User: What surface of 7,8-dihydroneopterin aldolase does this antibody Fv cover?

Target: MDLLIISALCVKTHIGIYEWEQKITQTLEVDIEIATDKRNCQDKIENTLDYDAIAKKVTSYVENNSFALIETVAENIADLIIKSFAISQINICVSKPNAIKNAKNVSIKIFRTC

Starting design: VH: QVQLQESGPGLVKPSETLSLTCTVSGFSVDDYNVHWVRQAPGKGLEWLGVINMIEITHYNTPFTSRLTISVDTSKNQFSLKLSSVTAADTAVYYCARMLKKPLDHWGQGTLVTVSS VL: EIVLTQSPDFQSVTPKEKVTITCRASQSESYLRHWYQQKPDQSPKLLIKHVTELASGIPSRFSGSGSGTDFTLTINSLEAEDAATYYCQQSYFNIYTFGQGTKLEIK

Here is the predicted structure of the unmutated complex.
Amino acid sequence: MDLLIISALCVKTHIGIYEWEQKITQTLEVDIEIATDKRNCQDKIENTLDYDAIAKKVTSYVENNSFALIETVAENIADLIIKSFAISQINICVSKPNAIKNAKNVSIKIFRTC
Amino acid sequence: QVQLQESGPGLVKPSETLSLTCTVSGFSVDDYNVHWVRQAPGKGLEWLGVINMIEITHYNTPFTSRLTISVDTSKNQFSLKLSSVTAADTAVYYCARMLKKPLDHWGQGTLVTVSS
Amino acid sequence: EIVLTQSPDFQSVTPKEKVTITCRASQSESYLRHWYQQKPDQSPKLLIKHVTELASGIPSRFSGSGSGTDFTLTINSLEAEDAATYYCQQSYFNIYTFGQGTKLEIK
């Protein structure tokens, strides 16, 4: 199984359940893994996934919306990619740095199929 | 060239459903959030709601029971339905595109009058 | 519920004057994000985004400032074409709120 991987996509949004968190912009890191078949792409863009379009669409979605939970961010990113690019299998990891004082980050990892 | 255009009947009877369409060009409905805003004659702007790129909606609290915002991607159109209208719903209705939170492009607006 | 209160509601002004419009949020710490201009019989137009940033094509005589609950739109040398109604707007979470508007007329 071939994978398209976009690692550590940095996106800025309002994230958190507390009112003060909704007043500041925080950076989330998004990791995306998509199952793909590259054996028949024939070096043509129309025969493979457009990773630039995927990254731009995810960035636009997260930056244009506000969220309470990183699980919601992950779920919505999965739905967005599946709907927009006709993807059958996807792994999403969303990481919120500094969410816990003595931890580097808190992350949610999900697997979704169409 | 980004354009938004509202359309629908100019006159709606009380208790019926107001139904409007926003036809867009110069951008894909899949790439932007679109908002609806109205303005009663001589009054200020009133935000109604938004639909995002995965069709999640948020509505202003007074309208949550009467308002439906939707999208038809095949027609590059957004729709607004407001049920059980009264004279208080007489207004110019705008659709507007969001870019990084502000509403950067607005339609020209369409007047809807609620009258017997 | 967040309420945005603009001041003044109406002002008659002389060309070349400096005009200041204020917007106050009902919460003690809220970010006022954007300003819109609406000329008579026209749709609103984005004027200032993110408190201080001019929208594309907006003349430099317009400026924005503020923090916390209090935000200000300034027109440093008023021109006749600036006769319009001005609205402040804030978003909280995914909910948008407009101020009641400030109408400027030219003397």
């Amino acid at each position: 199984m071939d994978l398209l991987i976009i690692s550590a996509l940095c996106v800025k949004t309002h994230i958190g359940i507390y009112e003060w968190e909704q007043k500041i912009t925080q950076t989330l890191e998004v990791d995306i893994e998509i199952a793909t078949d590259k054996r028949n792409c024939q070096d043509k863009i129309e025969n493979t996934l457009d990773y630039d379009a995927i990254a731009k669409k995810v960035t636009s979605y997260v930056e244009n919306n506000s969220f309470a939970l990183i699980e919601t961010v992950a779920e919505n990113i999965a739905d967005l990619i599946i709907k927009s690019f006709a993807i059958s299998q996807i792994n999403i990891c969303v990481s919120k740095p500094n969410a816990i004082k003595n931890a580097k980050n808190v992350s949610i990892k999900i697997f979704r199929t169409c | 060239q980004v354009q938004l255009q509202e359309s629908g009947p100019g006159l709606v009877k009380p208790s019926e459903t107001l139904s409007l369409t926003c036809t867009v060009s110069g951008f894909s409905v899949d790439d932007y959030n679109v908002h609806w805003v109205r303005q009663a004659p001589g009054k200020g702007l009133e935000w109604l709601g938004v639909i995002n790129m995965i069709e999640i909606t948020h509505y202003n609290t007074p309208f949550t029971s009467r308002l439906t915002i939707s999208v038809d991607t095949s027609k590059n159109q957004f729709s607004l339905k407001l049920s059980s209208v009264t004279a208080a719903d007489t207004a110019v209705y705008y659709c507007a595109r969001m870019l990084k939170k502000p509403l950067d492009h607005w339609g020209q607006g369409t007047l809807v009058t609620v009258s017997s | 519920e967040i309420v945005l209160t603009q001041s003044p509601d109406f002002q008659s002004v002389t060309p070349k004057e400096k005009v200041t419009i204020t917007c106050r949020a009902s919460q003690s710490e809220s970010y006022l994000r954007h300003w819109y201009q609406q000329k008579p019989d026209q749709s609103p137009k984005l004027l200032i985004k993110h408190v201080t940033e001019l929208a594309s094509g907006i003349p430099s005589r317009f400026s924005g400032s503020g923090s916390g609950t209090d935000f200000t739109l300034t027109i440093n040398s008023l021109e006749a074409e600036d006769a319009a109604t001005y609205y402040c707007q804030q978003s909280y979470f995914n909910i948008y709120t407009f101020g009641q508007g400030t109408k400027l007329e030219i003397k």

Reply: VH covers a helical face including target Lys57, Tyr61, Asn64 and Leu80. VL lies over target Glu19, Gln22 and Lys23, and both chains meet the loop from Asn65 to Ala68. All structures and binding outcomes here are predictions from modeled complexes, not measurements.

Binder residues are marked VH or VL, and unmarked residues are the target's. Numbering is sequential along each chain. Each step builds on, and is compared with, the running best, initially the starting design.

User: What does VH p.Asp31Gly + VL p.Tyr92Phe do?

Reply: Predicted binding is much weaker. Glycine cannot make the salt bridge from VH Asp31 to Lys57, while VL Tyr92, which lies against Glu19 and Gln22, loses its hydroxyl. No reliable pose emerges, and the two effects cannot be separated.

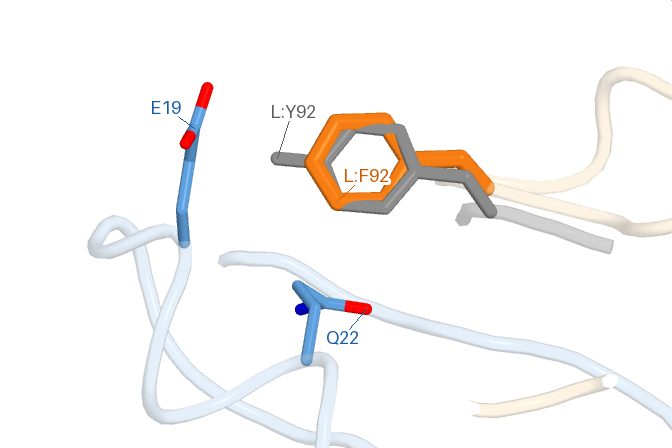
VL p.Tyr92Phe near Glu19 and Gln22, with the old side chain gray, the new one orange and target residues blue. Dashes in these pictures mark polar contacts in a single prediction; the text goes by what most predictions agree on, which may be fewer bonds.

User: And VH p.Lys100Asn + VH p.Lys101Met?

Reply: The pair comes out far behind in the prediction. In the running best, the VH Lys100 backbone hydrogen-bonds to Asn64, and VH Lys101 bonds to Ser66. The variant sheds two positive charges, but its placement is too uncertain to show which loss matters.

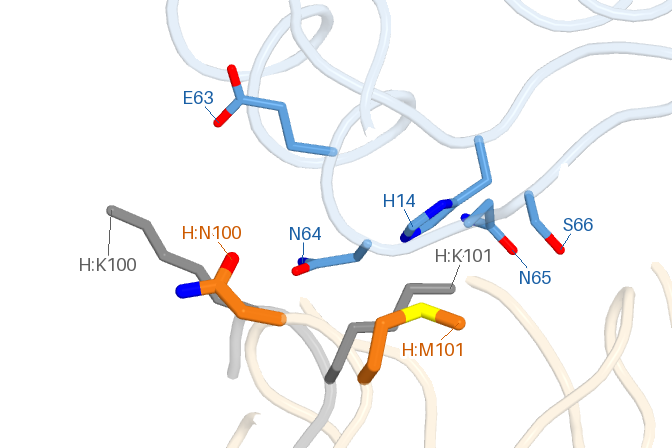
VH p.Lys100Asn + VH p.Lys101Met beside target His14 and Glu63 through Ser66.

User: What about VH p.Lys101Gln + VL p.Tyr92Gln?

Reply: This is expected to be a much weaker binder. It alters both the lysine bonding to Ser66 and the ring resting on Glu19 and Gln22. Without a dependable model, the glutamines' contacts are unknown.

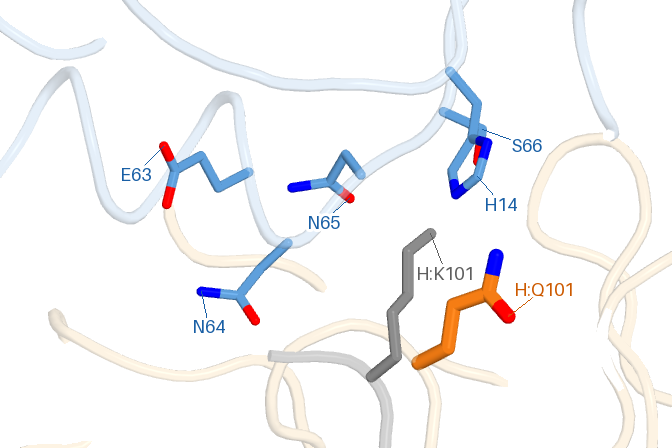
VH p.Lys101Gln near target His14, Asn64 and Ser66.

User: How does VH p.Asn33Leu fare?

Reply: It is predicted to bind far more weakly, with no trustworthy pose. VH Asn33 hydrogen-bonds to Asn65. Leucine is similar in size but lacks the amide, which suggests that this spot needs a polar partner.

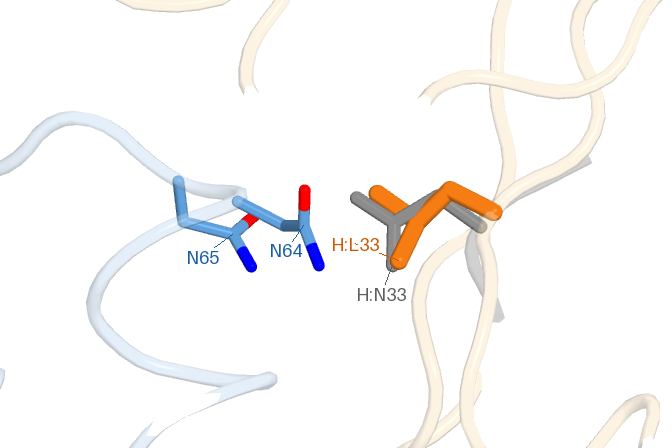
VH p.Asn33Leu beside target Asn64 and Asn65.

User: What happens with VH p.Asn52Tyr + VH p.Ile54Val?

Reply: It scores far below the running best. VH Asn52 hydrogen-bonds to Tyr61, and VH Ile54 nestles among Tyr61, Asn76, Asp79 and Leu80. Tyrosine may crowd this patch while valine underfills it, though the new arrangement is unresolved.

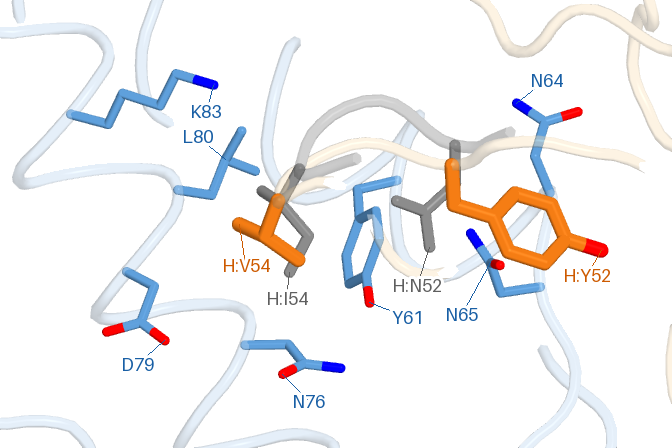
VH p.Asn52Tyr + VH p.Ile54Val near target Tyr61, Asn76, Asp79 and Leu80.

User: And VH p.Ile54Trp + VL p.Phe93Leu?

Reply: Predicted binding is far weaker, and the binder cannot be placed reliably. Tryptophan may be too bulky for the isoleucine's niche beside Tyr61. However, VL Phe93 also loses its ring from beside Gln22, Ser66, Phe67 and Ala68, so neither substitution can be singled out.

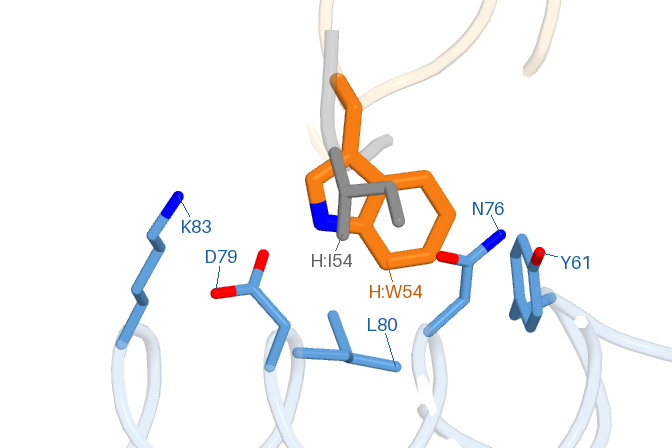
VH p.Ile54Trp among target Tyr61, Asn76, Asp79, Leu80 and Lys83.

User: What does VH p.Met98Gln do?

Reply: It is predicted to bind much more tightly and becomes the running best. Methionine merely rests against Asn64, whereas glutamine hydrogen-bonds to its backbone. A polar tip with similar reach probably suits this spot better.

Elsewhere, VH Lys100 gains a salt bridge to Glu63, VL Tyr92 stops packing against Glu19, and VL Phe93 loses its backbone bond to Ser66.

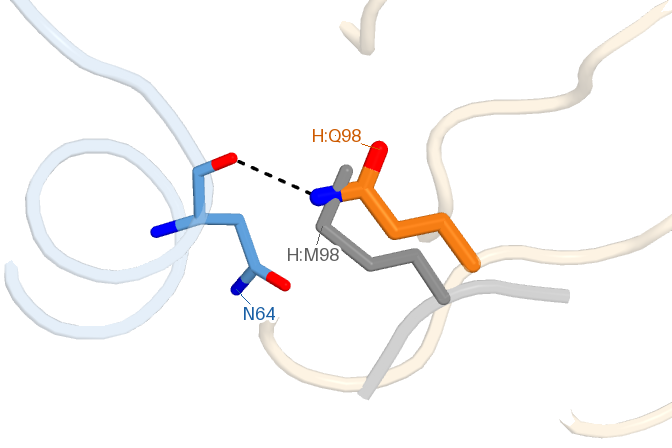
VH p.Met98Gln beside target Asn64.

User: How about VL p.Gln27Ile?

Reply: Predicted binding is about the same, so the substitution is not kept. Glutamine only grazes Glu19 and isoleucine finds no lasting contact, consistent with a peripheral position.

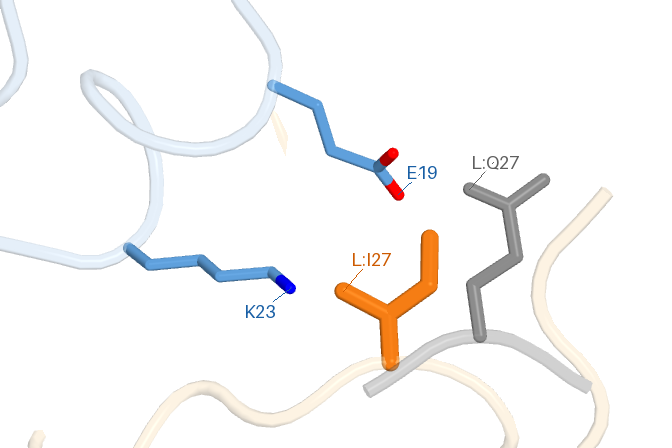
VL p.Gln27Ile near target Glu19 and Lys23.

User: And VH p.Asn52Leu + VL p.Phe93Thr?

Reply: This step falls far behind in the prediction and yields no credible pose. Leucine cannot reproduce the hydrogen bond from VH Asn52 to Tyr61, and threonine offers less surface than the VL Phe93 ring on Gln22 and Ala68. Either could contribute.

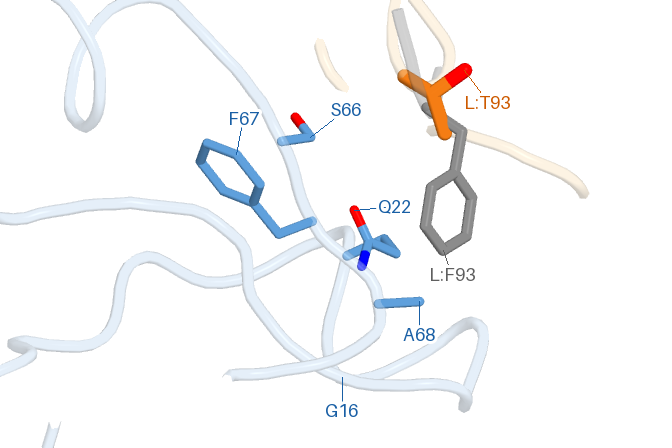
VL p.Phe93Thr near target Gln22, Ser66, Phe67 and Ala68.

User: What comes of VL p.Asn94Gln?

Reply: It is expected to be a much weaker binder. Both amides hydrogen-bond to the Ser66 backbone, but packing shifts from Ser66 to Asn65, and VH Met53 gains contact with Lys57 and Leu80. These contacts do not explain so large a drop.

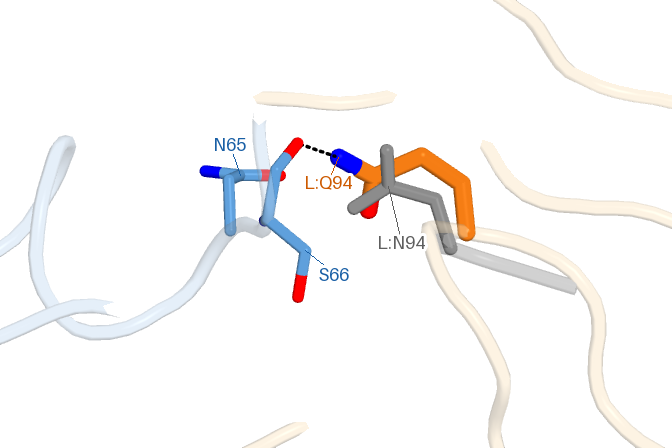
VL p.Asn94Gln beside target Asn65 and Ser66.

User: What about VH p.Asn52Val + VH p.Gln98Asn?

Reply: It scores far below the running best. Valine cannot hydrogen-bond to Tyr61 as asparagine does, and the shorter amide at VH 98 may not reach the Asn64 backbone. Both explanations are tentative, as the modeled complex is unreliable.

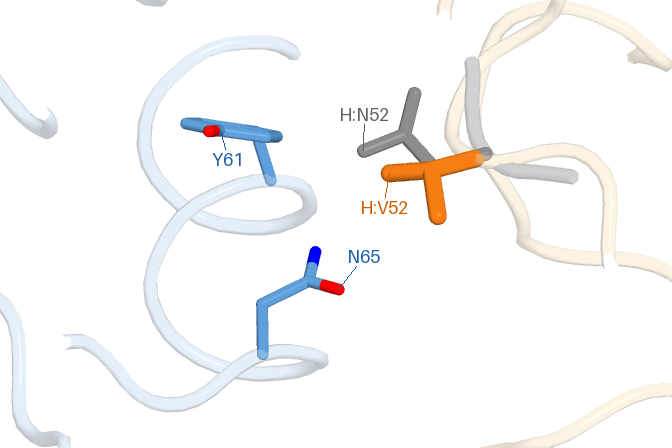
VH p.Asn52Val near target Tyr61 and Asn65.

User: How does VH p.Lys101His + VL p.Tyr92Asn compare?

Reply: It comes out roughly level in the prediction and is not carried forward. VH His101 trades the Ser66 bond for one to the Glu63 backbone and leans on Asn64 and Asn65. VL Asn92 swaps Gln22 packing for a hydrogen bond to Glu19, which VL Gln27 now also bonds to. VH Lys100 loses its salt bridge, so gains and losses may cancel.

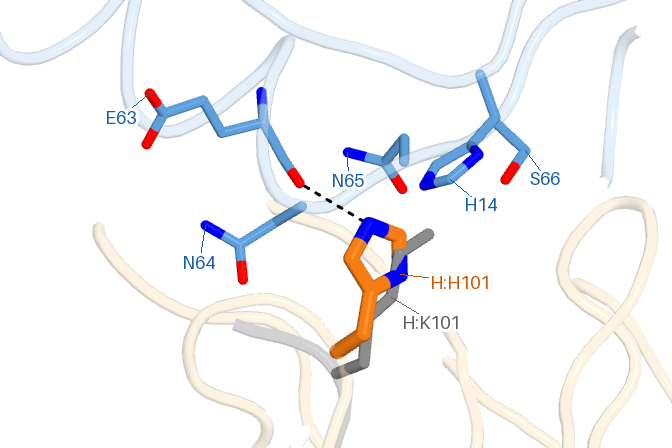
VH p.Lys101His beside target His14 and Glu63 through Ser66.

User: And VH p.Asn52Asp + VL p.Tyr31Gln?

Reply: Predicted binding is stronger, and both substitutions join the running best. Aspartate, shaped like asparagine, preserves the hydrogen bond and packing with Tyr61. VL Tyr31 lies against His14 and Lys23 and bonds to Thr25, whereas glutamine only brushes Lys23.

The VH Met53 backbone gains a bond to Lys83, and VL Tyr92 returns to Glu19. Neither substitution can be credited alone.

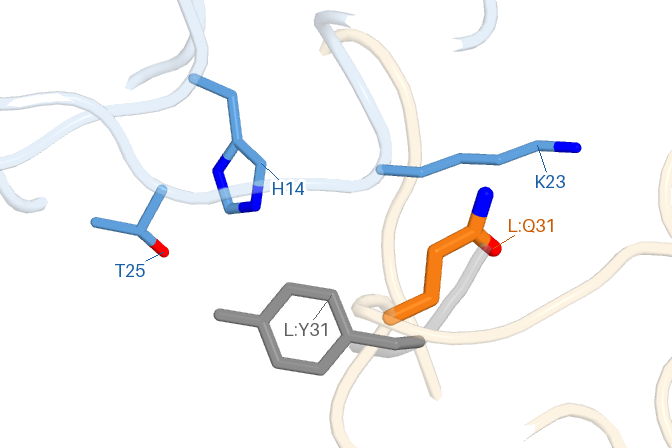
VL p.Tyr31Gln near target His14, Lys23 and Thr25.

User: What does VH p.Gln98Thr + VL p.Ser30Ala do?

Reply: It is predicted to bind more weakly. Threonine scarcely reaches Asn64, forfeiting the bond to its backbone, and alanine largely loses serine's contact with Lys23. The VH Met53 bond to Lys83 also goes. A new salt bridge from VH Asp30 to Lys57 and a bond from VH Asn33 to the Asn64 backbone apparently fail to compensate.

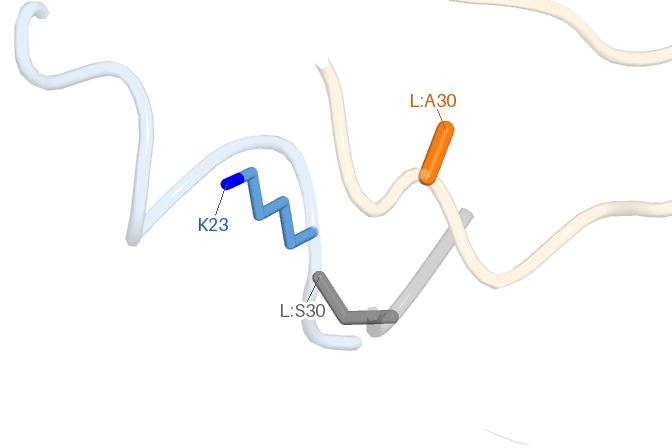
VL p.Ser30Ala beside target Lys23, with the old binder laid onto the new pose.

User: How about VL p.Ser28Trp + VL p.Asn94Tyr?

Reply: The pair comes out behind in the prediction. Tryptophan replaces a hydrogen bond to Lys23 with packing across Glu19, Gln22 and Lys23. Tyrosine gives up asparagine's hold on Ser66 and finds no stable partner. VL Leu32 picks up His14 and VL Phe93 picks up Phe67, but VH Met53 loses its Lys83 bond. The added packing seems not to repay the lost hydrogen bonds.

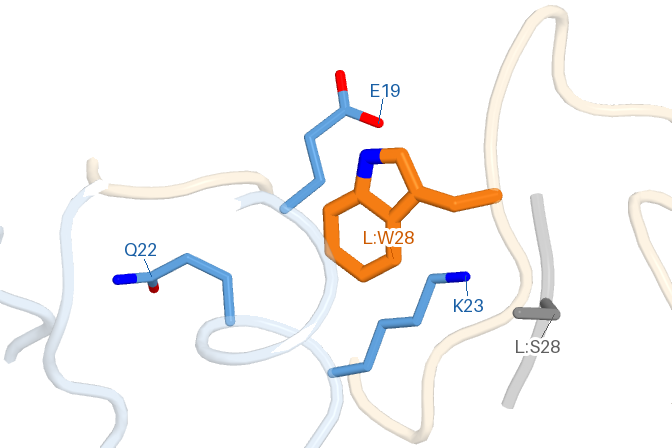
VL p.Ser28Trp near target Glu19, Gln22 and Lys23.

User: And VL p.Phe93Gly?

Reply: Predicted binding is essentially unchanged, and phenylalanine stays. Packing on Gln22 and Ala68 disappears, but the glycine backbone bonds to Ser66, and VL Tyr92 switches from packing against Glu19 to bonding with its backbone. These bonds may offset the missing ring.

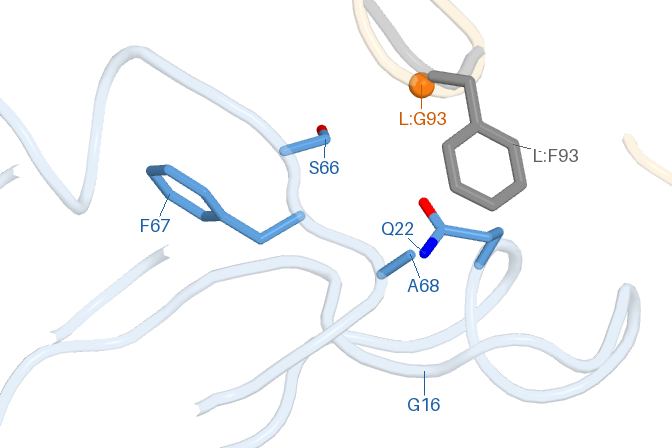
VL p.Phe93Gly near target Gln22, Ser66, Phe67 and Ala68.

User: What happens with VH p.Pro102Ser + VL p.Ser30Glu?

Reply: This is expected to be a stronger binder, and both substitutions are kept. VL 30 shifts its contact from Lys23 to Ile24, while neither residue at VH 102 consistently touches the target. VH Gln98 and the VH Lys101 backbone gain bonds to Asn64, and VH Lys101 also bonds to His14. The VH Lys100 salt bridge to Glu63 and VL Tyr92 packing on Glu19 are lost.

Removing proline might let CDR-H3 settle differently, but this step does not isolate that effect.

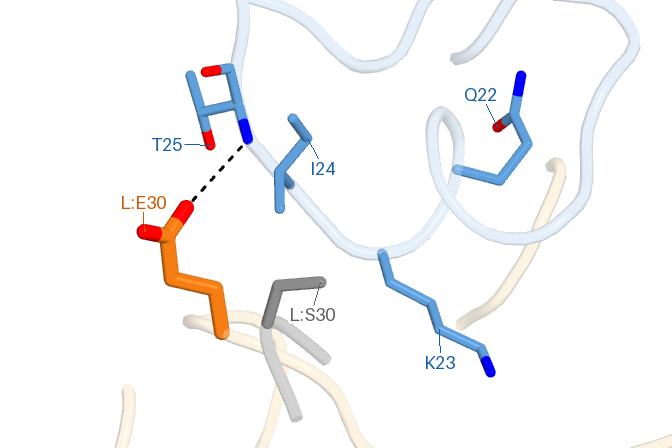
VL p.Ser30Glu beside target Gln22 through Thr25.

User: Which design is best overall, and what does this target want?

Reply: The best carries VH p.Asn52Asp + VH p.Met98Gln + VH p.Pro102Ser + VL p.Ser30Glu + VL p.Tyr31Gln. It is predicted to bind much more tightly than the start, with a confidently modeled interface.

Final design: VH: QVQLQESGPGLVKPSETLSLTCTVSGFSVDDYNVHWVRQAPGKGLEWLGVIDMIEITHYNTPFTSRLTISVDTSKNQFSLKLSSVTAADTAVYYCARQLKKSLDHWGQGTLVTVSS VL: EIVLTQSPDFQSVTPKEKVTITCRASQSEEQLRHWYQQKPDQSPKLLIKHVTELASGIPSRFSGSGSGTDFTLTINSLEAEDAATYYCQQSYFNIYTFGQGTKLEIK

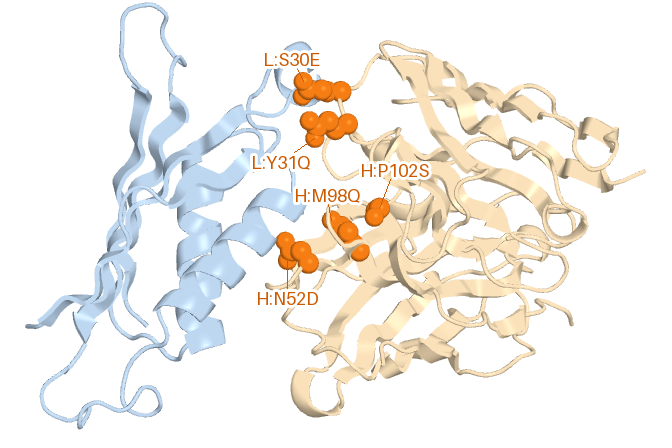
The final complex, with the target pale blue, the binder pale orange and side chains that differ from the start as orange spheres.

User: What should a designer take from this?

Reply: The predictions favor polar side chains of suitable length along target Asn64 to Ser66. Glutamine at VH 98 is the clearest case, alongside asparagines at VH 33 and VL 94. Around Tyr61, they favor a compact hydrogen-bonding residue at VH 52, with VH Met53 and VH Ile54 supplying hydrophobic packing. The best design also keeps VH Asp31 paired with Lys57 and VH Lys101 bonded to Ser66, though neither is changed in isolation.

Avoid leucine at VH 33 and a longer amide at VL 94. Paired steps also caution against shortening VH Gln98, resizing VH Ile54, or placing hydrophobic or bulky residues at VH 52. VL 27 and VL 93 each accept a very different residue with little change in predicted binding.